# Designing a minibinder against mango CUP-SHAPED COTYLEDON 2-like protein

Target, CUP-SHAPED COTYLEDON 2-like from Mangifera indica: MDYFNSMGYRFHPTEDEIIHHFLESKMRDGTDFSTVIKEVDICSFEPWQLPEHSPFPSDDQEWYFFSAIAYKYAKSKRMERTTGAGSWRVTGKDREIYDENTGQLIGKRKTLVFYQGHGSNAIKTCWVIHEYHSETARYYQLLICSPFLLTFLFLF

Starting binder: SLSPEERAKREKAIKAWLKERRKRQLQKLAKNNPEAKEILTDEEIDEFAERAAGASPKELLKVVSAGKSPEEQVVILQAFVEDPDFAAVLALQ

Predicted structure:
Amino acid sequence: MDYFNSMGYRFHPTEDEIIHHFLESKMRDGTDFSTVIKEVDICSFEPWQLPEHSPFPSDDQEWYFFSAIAYKYAKSKRMERTTGAGSWRVTGKDREIYDENTGQLIGKRKTLVFYQGHGSNAIKTCWVIHEYHSETARYYQLLICSPFLLTFLFLF
Amino acid sequence: SLSPEERAKREKAIKAWLKERRKRQLQKLAKNNPEAKEILTDEEIDEFAERAAGASPKELLKVVSAGKSPEEQVVILQAFVEDPDFAAVLALQ
């Protein structure tokens, strides 16, 4: 564990910090966050493989990634992104994120759930991605991947 | 496993994140408390956020209060105990 964890802090940015600090800095000045938040293509990995690609350990079962959206326009019809084992599907309504100090809309959060298998027989899993989009930093999005363990608890 | 160079980069990135968090918290506190706003300038807020980037709320209070008169320290403490970001942590003392 590094110096940060010895001080008792955990990496858990707020939604405002995700938009204003991380996404805006990544786009605006190309800040290298790769030792804290790695850039990944979520379709290149199954959900259970994503934790090992995060450079920042998490006791909260949450892992943070950037995803470049330079090709998002060609992929927007495929918000249900396909992997080898299944696909990510958008669920629910987008959540708007407002600046706490100004009341201005600064971004939105989408929720995706992983379905294992293909076609009509795919089975919903516990894996969730919260996908953050900035109103101004439009070349990147930030992903928080986690297993939603309520399904696991009901199985026992 | 991070190299020493990569570890230094991580620490720098985390400190920048925590400085921005403290700066926004102090700006909000000053905006919401007119007496504190008169005591804490924008330049001071940036300096305090830098010095206390990784500090607890109690340590931040110490940093902000250092060098202030007893009367100013009371104003700052009042602002901290009234602020939702700080009040619950300070009340647990």

Every structure and binding change here is a computed prediction, not a measurement.

## Helix 1 and the loop at position 55

What happens to predicted binding if the binder takes on E11I and A55L?

Result: It gets much weaker. In the starting design, E11 on helix 1 rests against target Y3, and loop residue A55 makes a backbone hydrogen bond to target Y9. The mutant has no reliable bound structure, so neither hydrophobic replacement can be singled out. The starting design remains the incumbent, the best so far.

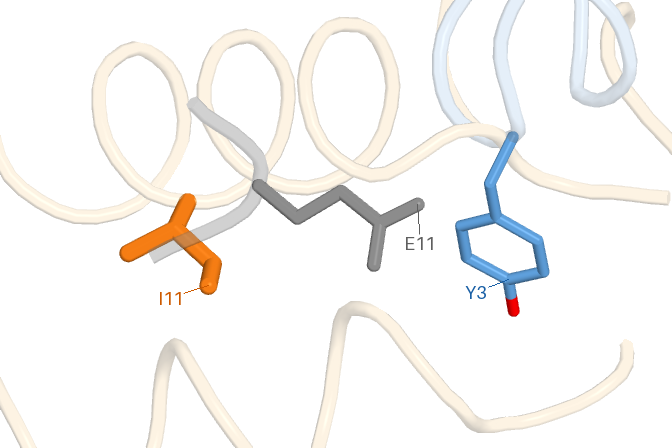
E11I overlaid on the earlier pose near target Y3, with the old side chain gray, the new one orange and target residues blue. Here and below, any dashes link polar atoms that lie close in one sampled model; some don't hold up in repeat predictions, and the text doesn't count them.

How would binding shift if the binder took on I14F?

Result: It is predicted to weaken sharply. I14, on helix 1, packs against target F4 and F56. An aromatic ring seems a natural partner for them, but this mutant cannot be placed with confidence. The larger side chain may be hard to accommodate in this particular binder, and it is dropped.

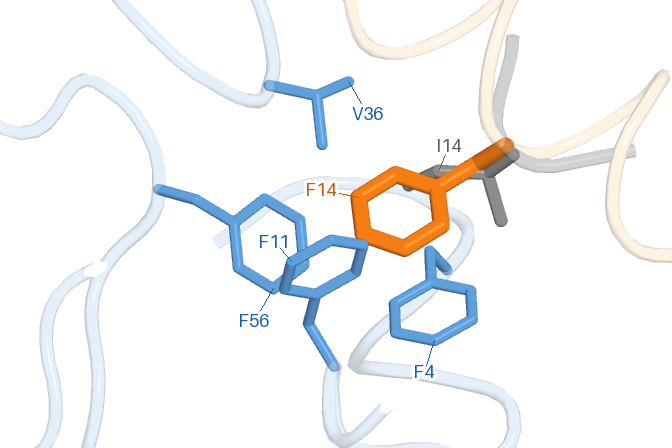
I14F overlaid on the earlier pose among target F4, F11, V36 and F56.

Is predicted binding diminished in the A13V, A55K mutant?

Result: No, it is enhanced. On helix 1, A13 only grazes target F33 and V36, whereas valine packs against both, plausibly filling a hydrophobic gap. K55 keeps the backbone bond to target Y9, and binder E6 loses contact with target T35. The contacts point to valine, though the pair is not separated. Both mutations enter the incumbent.

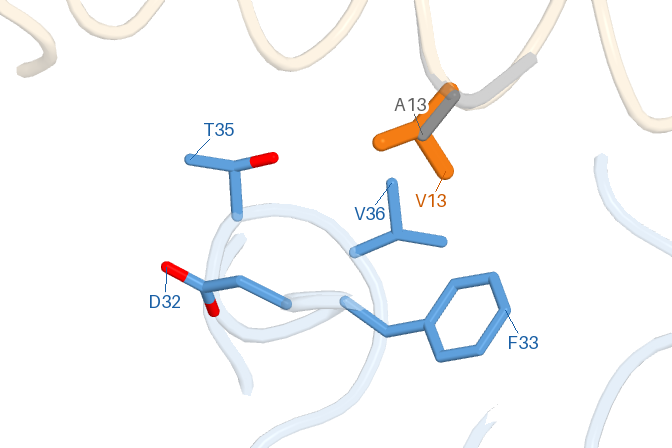
A13V beside target D32, F33, T35 and V36.

Up, down or flat: predicted binding after R21K, K28G and A53Y?

Result: Down. On helix 1, K21 preserves arginine's salt bridge to target E17, but G28 gives up the bridge to target E100. Position 53, on helix 3, makes no lasting contact with either side chain. Binder W17 also leaves target F4, while I14 and K31 gain some packing. The lost charge pair is a plausible cost, as is glycine's tendency to loosen helices. The incumbent stays.

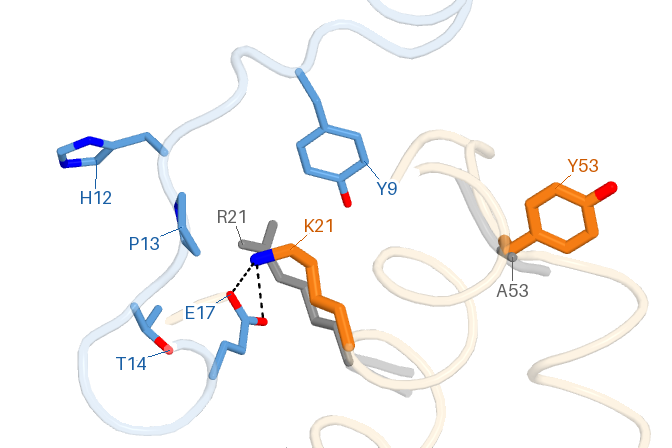
R21K and A53Y, shown with target Y9, H12, P13, T14 and E17.

What happens to predicted binding if we go with E11K and I14F?

Result: It falls steeply, and no dependable pose emerges. The mutant reverses the charge beside target Y3 and enlarges the residue against target F4. I14F alone was enough to hurt the starting design, so this says little about lysine. Neither is kept.

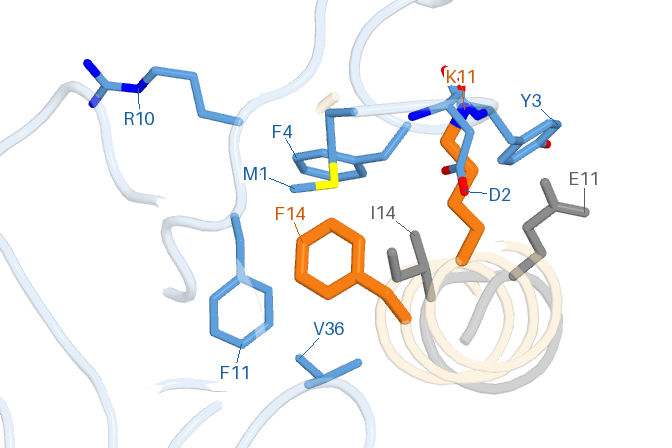
I14F and E11K overlaid on the earlier pose near target D2, Y3, F4, F11 and V36.

How would binding shift with R10Q in the binder?

Result: It would probably stay about the same. R10, on helix 1, hydrogen-bonds to the backbone of target T35 and P55 and lies against F56. Glutamine loses P55 but bonds to T35 and packs on T35 and F56. Elsewhere, the binder's contacts from E11 to target Y3 and K55 to target Y9 lapse, while K31 gains packing on target N101. A long polar side chain seems sufficient here, even uncharged. The incumbent keeps R10.

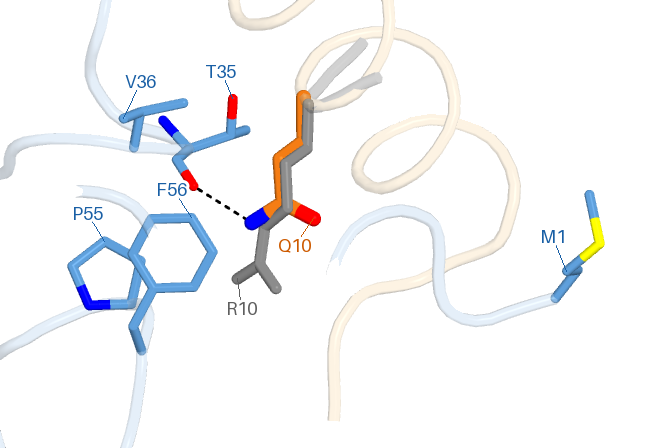
R10Q near target T35, V36, P55 and F56.

## Along the target helix bearing D16 and H21

Is predicted binding diminished in the E20Y mutant?

Result: No, it improves. E20, on helix 1, hardly reaches target H21. Tyrosine packs against target D16, E17, H20 and H21 and hydrogen-bonds to D16. Its ring probably supplies a broad contact surface while its hydroxyl satisfies the acid, and a negative charge leaves an acidic neighbourhood. Binder I14 also gains packing on target F11, V36 and F56. Y20 joins the incumbent.

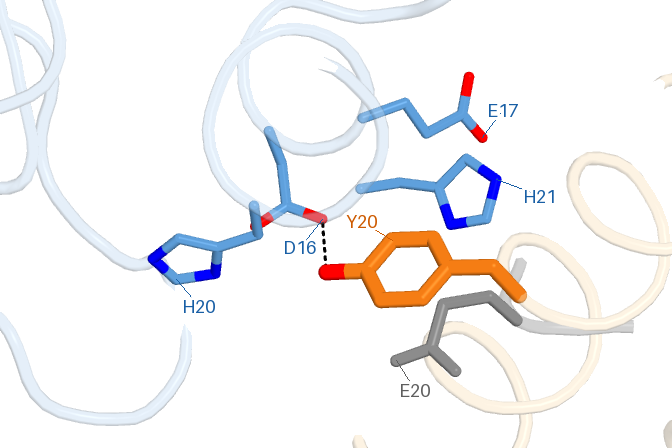
E20Y beside target D16, E17, H20 and H21.

Up, down or flat: predicted binding after R24Q, K28L and A53V?

Result: Far down, with no trustworthy pose. In the incumbent, R24 on helix 1 forms salt bridges with target D16 and D99, and K28 pairs with target E100, while A53 has no persistent contact. Removing both positive charges from this acidic edge is the likeliest cause, though no mutation is isolated. All three are discarded.

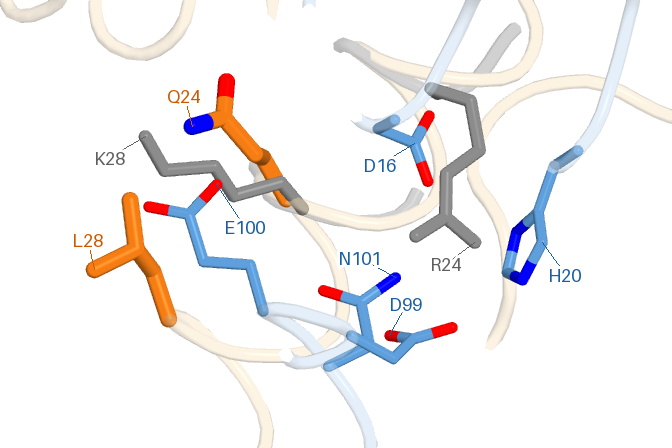
R24Q and K28L overlaid on the earlier pose near target D16, H20, D99, E100 and N101.

What happens to predicted binding with W17L and Y20W?

Result: It gets much weaker. W17, on helix 1, packs against target F4, F11, P13, E17, H21 and F22 and hydrogen-bonds to E17. The smaller leucine loses F4, P13 and that bond. W20 still lies on target E17, H20 and H21 but loses D16 altogether. Each change sacrifices both packing and a polar anchor, so both may contribute. The incumbent stands.

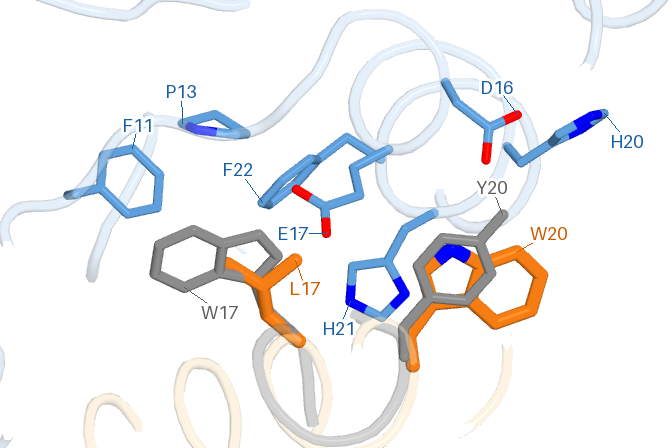
W17L and Y20W among target F11, P13, D16, E17, H20, H21 and F22.

How would binding shift if the binder took on A16V, Y20R and G54I?

Result: It would likely weaken. V16, on helix 1, merely brushes target H21, as alanine does. R20 keeps target H20 and H21 but loses D16 and E17, despite its complementary charge. In the loop, I54 adds packing on target Y3 and a backbone bond to Y9, while binder I14 and K31 lose some packing. Giving up tyrosine's fit probably outweighs the gains, and the mutant is set aside.

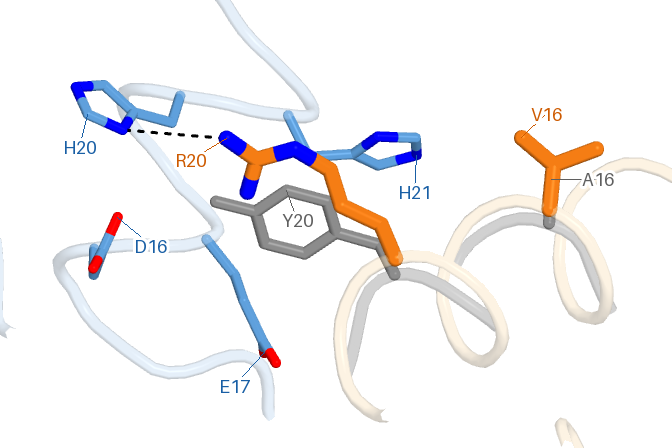
Y20R and A16V near target D16, E17, H20 and H21.

Is predicted binding diminished in the A16S mutant?

Result: No, it is essentially unchanged. Serine, like alanine, only skims target H21, so its hydroxyl seems to find no useful partner. The incumbent retains A16.

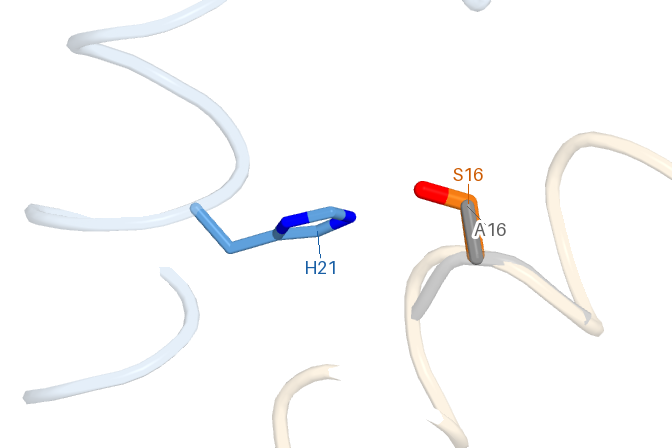
A16S near target H21.

## The aromatic patch and its borders

Up, down or flat: predicted binding after I14F, K19Y and E72Q?

Result: Up. F14 packs against the same target residues as I14: F4, F11, V36 and F56. Neither position 19 on helix 1 nor position 72 on helix 5 holds a contact before or after. New packing appears from binder R10 to target V36, L18 to target Y9 and S56 to target M7.

I14F featured in two earlier predicted losses, so its effect seems to depend on context. Y20, now present, or the two accompanying mutations may let the ring settle, but the contacts do not reveal which. All three mutations pass into the incumbent.

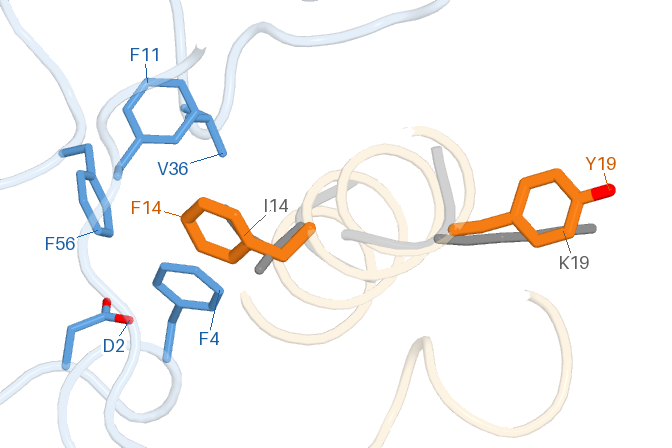
I14F and K19Y, shown with target D2, F4, F11, V36 and F56.

What happens to predicted binding if we go with F14M, R21Y and K28F?

Result: It drops heavily, leaving the pose uncertain. The mutant removes the ring from the target's aromatic patch, along with the salt bridges from R21 to target E17 and K28 to target E100. R21's hydrogen bond to the target H12 backbone is also at stake. Aromatic residues probably substitute poorly for these charges, but the blame cannot be divided. The incumbent stays.

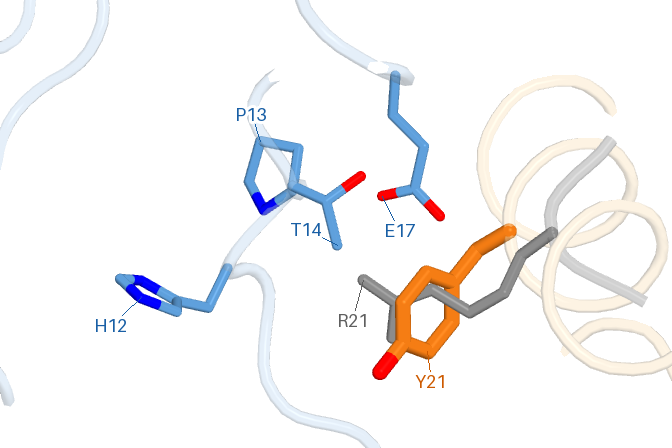
R21Y overlaid on the earlier pose near target H12, P13, T14 and E17.

How would binding shift with E11V, V13T and P57K in the binder?

Result: It would likely weaken greatly. In the incumbent, E11 touches target Y3, V13 sits against target F33 and V36, and P57 on helix 4 packs on target G8 and Y9. Threonine has valine's shape but brings a hydroxyl to a greasy site, which may be costly. With no credible pose, that remains conjecture, and none is kept.

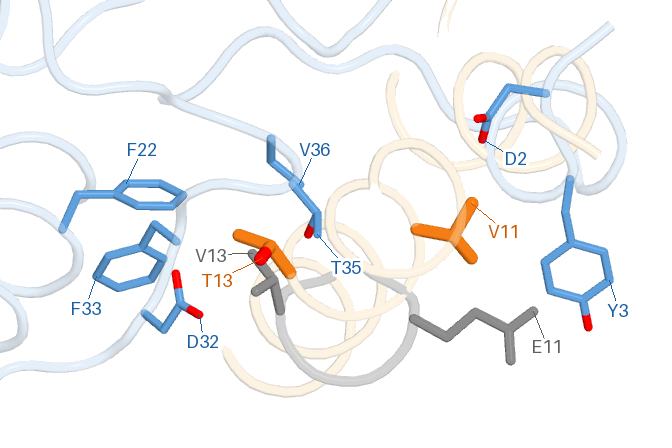
V13T and E11V overlaid on the earlier pose near target Y3, F33, T35 and V36.

Is predicted binding diminished in the V13A, R21I, R22K mutant?

Result: Yes, severely, and its placement is unresolved. Alanine shortens the side chain facing target F33 and V36, and isoleucine cannot form R21's salt bridge to target E17. R22, also on helix 1, has only a glancing contact with target Y9, making that conservative swap the least likely culprit. The incumbent is unchanged.

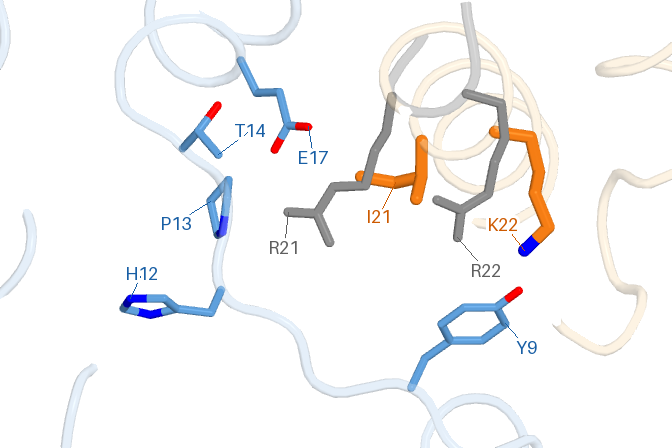
R21I and R22K overlaid on the earlier pose near target Y9, H12, P13, T14 and E17.

## The loop leading into helix 4

Up, down or flat: predicted binding after G54S?

Result: Flat. Glycine and serine at this loop position both make only marginal contact with target M7. There appears to be room for a small side chain but little reward, and G54 stays.

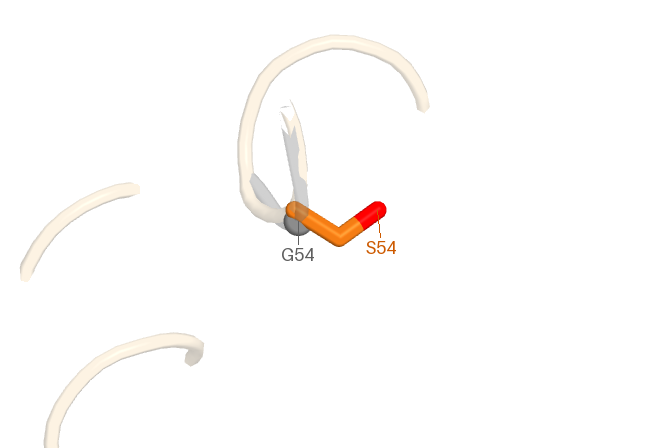
G54S, with no target residue close enough to be drawn.

What happens to predicted binding with P57M?

Result: It gets weaker. Proline packs on target G8 and Y9, whereas methionine makes no stable contact. Binder S56 also loses target M7, D85 loses packing on target Y9, and L18 loses target F4. Proline's rigid ring may both fit this surface and hold the neighbouring loop in place. P57 is retained.

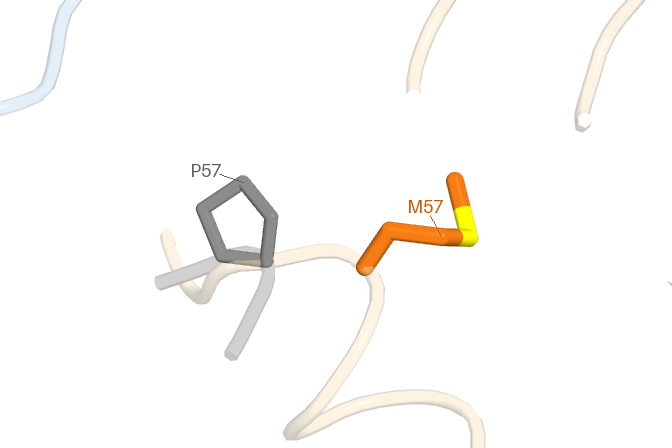
P57M with the old binder overlaid on the new pose and no target residue close enough to be drawn.

## What this target wants from a binder

The best design carries A13V, I14F, K19Y, E20Y, A55K and E72Q. It has a confidently modelled interface and is predicted to bind far better than the start.

Final binder: SLSPEERAKREKVFKAWLYYRRKRQLQKLAKNNPEAKEILTDEEIDEFAERAAGKSPKELLKVVSAGKSPEQQVVILQAFVEDPDFAAVLALQ

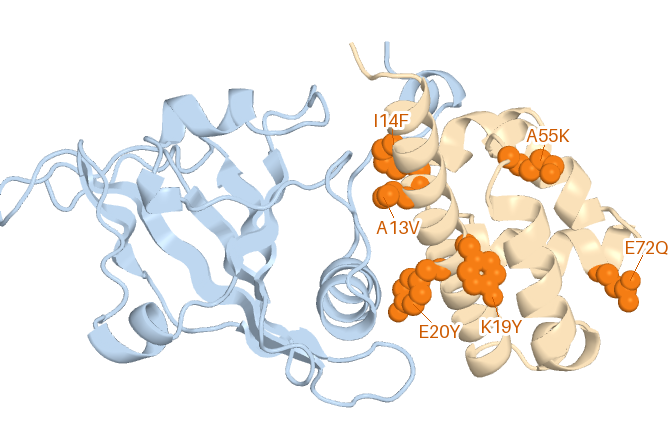
The final complex, with the target pale blue, the binder pale orange and side chains that differ from the start as orange spheres.

The predictions favor a helix with a hydrophobic and aromatic centre. Binder V13 covers target F33 and V36, and W17 spans the surface from target F4 to F22. Position 14 takes a hydrophobic side chain against target F4, F11, V36 and F56, with phenylalanine favored only in the later sequence context. At position 20, tyrosine offers both a ring for the target histidines and a hydroxyl for target D16.

Around that centre, the predictions favor positive charges at binder positions 21, 24 and 28, facing target E17, D16 with D99, and E100 respectively, although these are tested only in combinations. Position 10 accepts arginine or glutamine to bond with the target T35 backbone. A second contact region uses binder P57 and the backbone of position 55 to hold target Y9. Positions 16 and 54 tolerate serine without predicted gain.

The changes to avoid are stripping those positive charges, shrinking W17, and replacing Y20 or P57. Every mutant that alters E11 also fares badly in the predictions, though always alongside other mutations.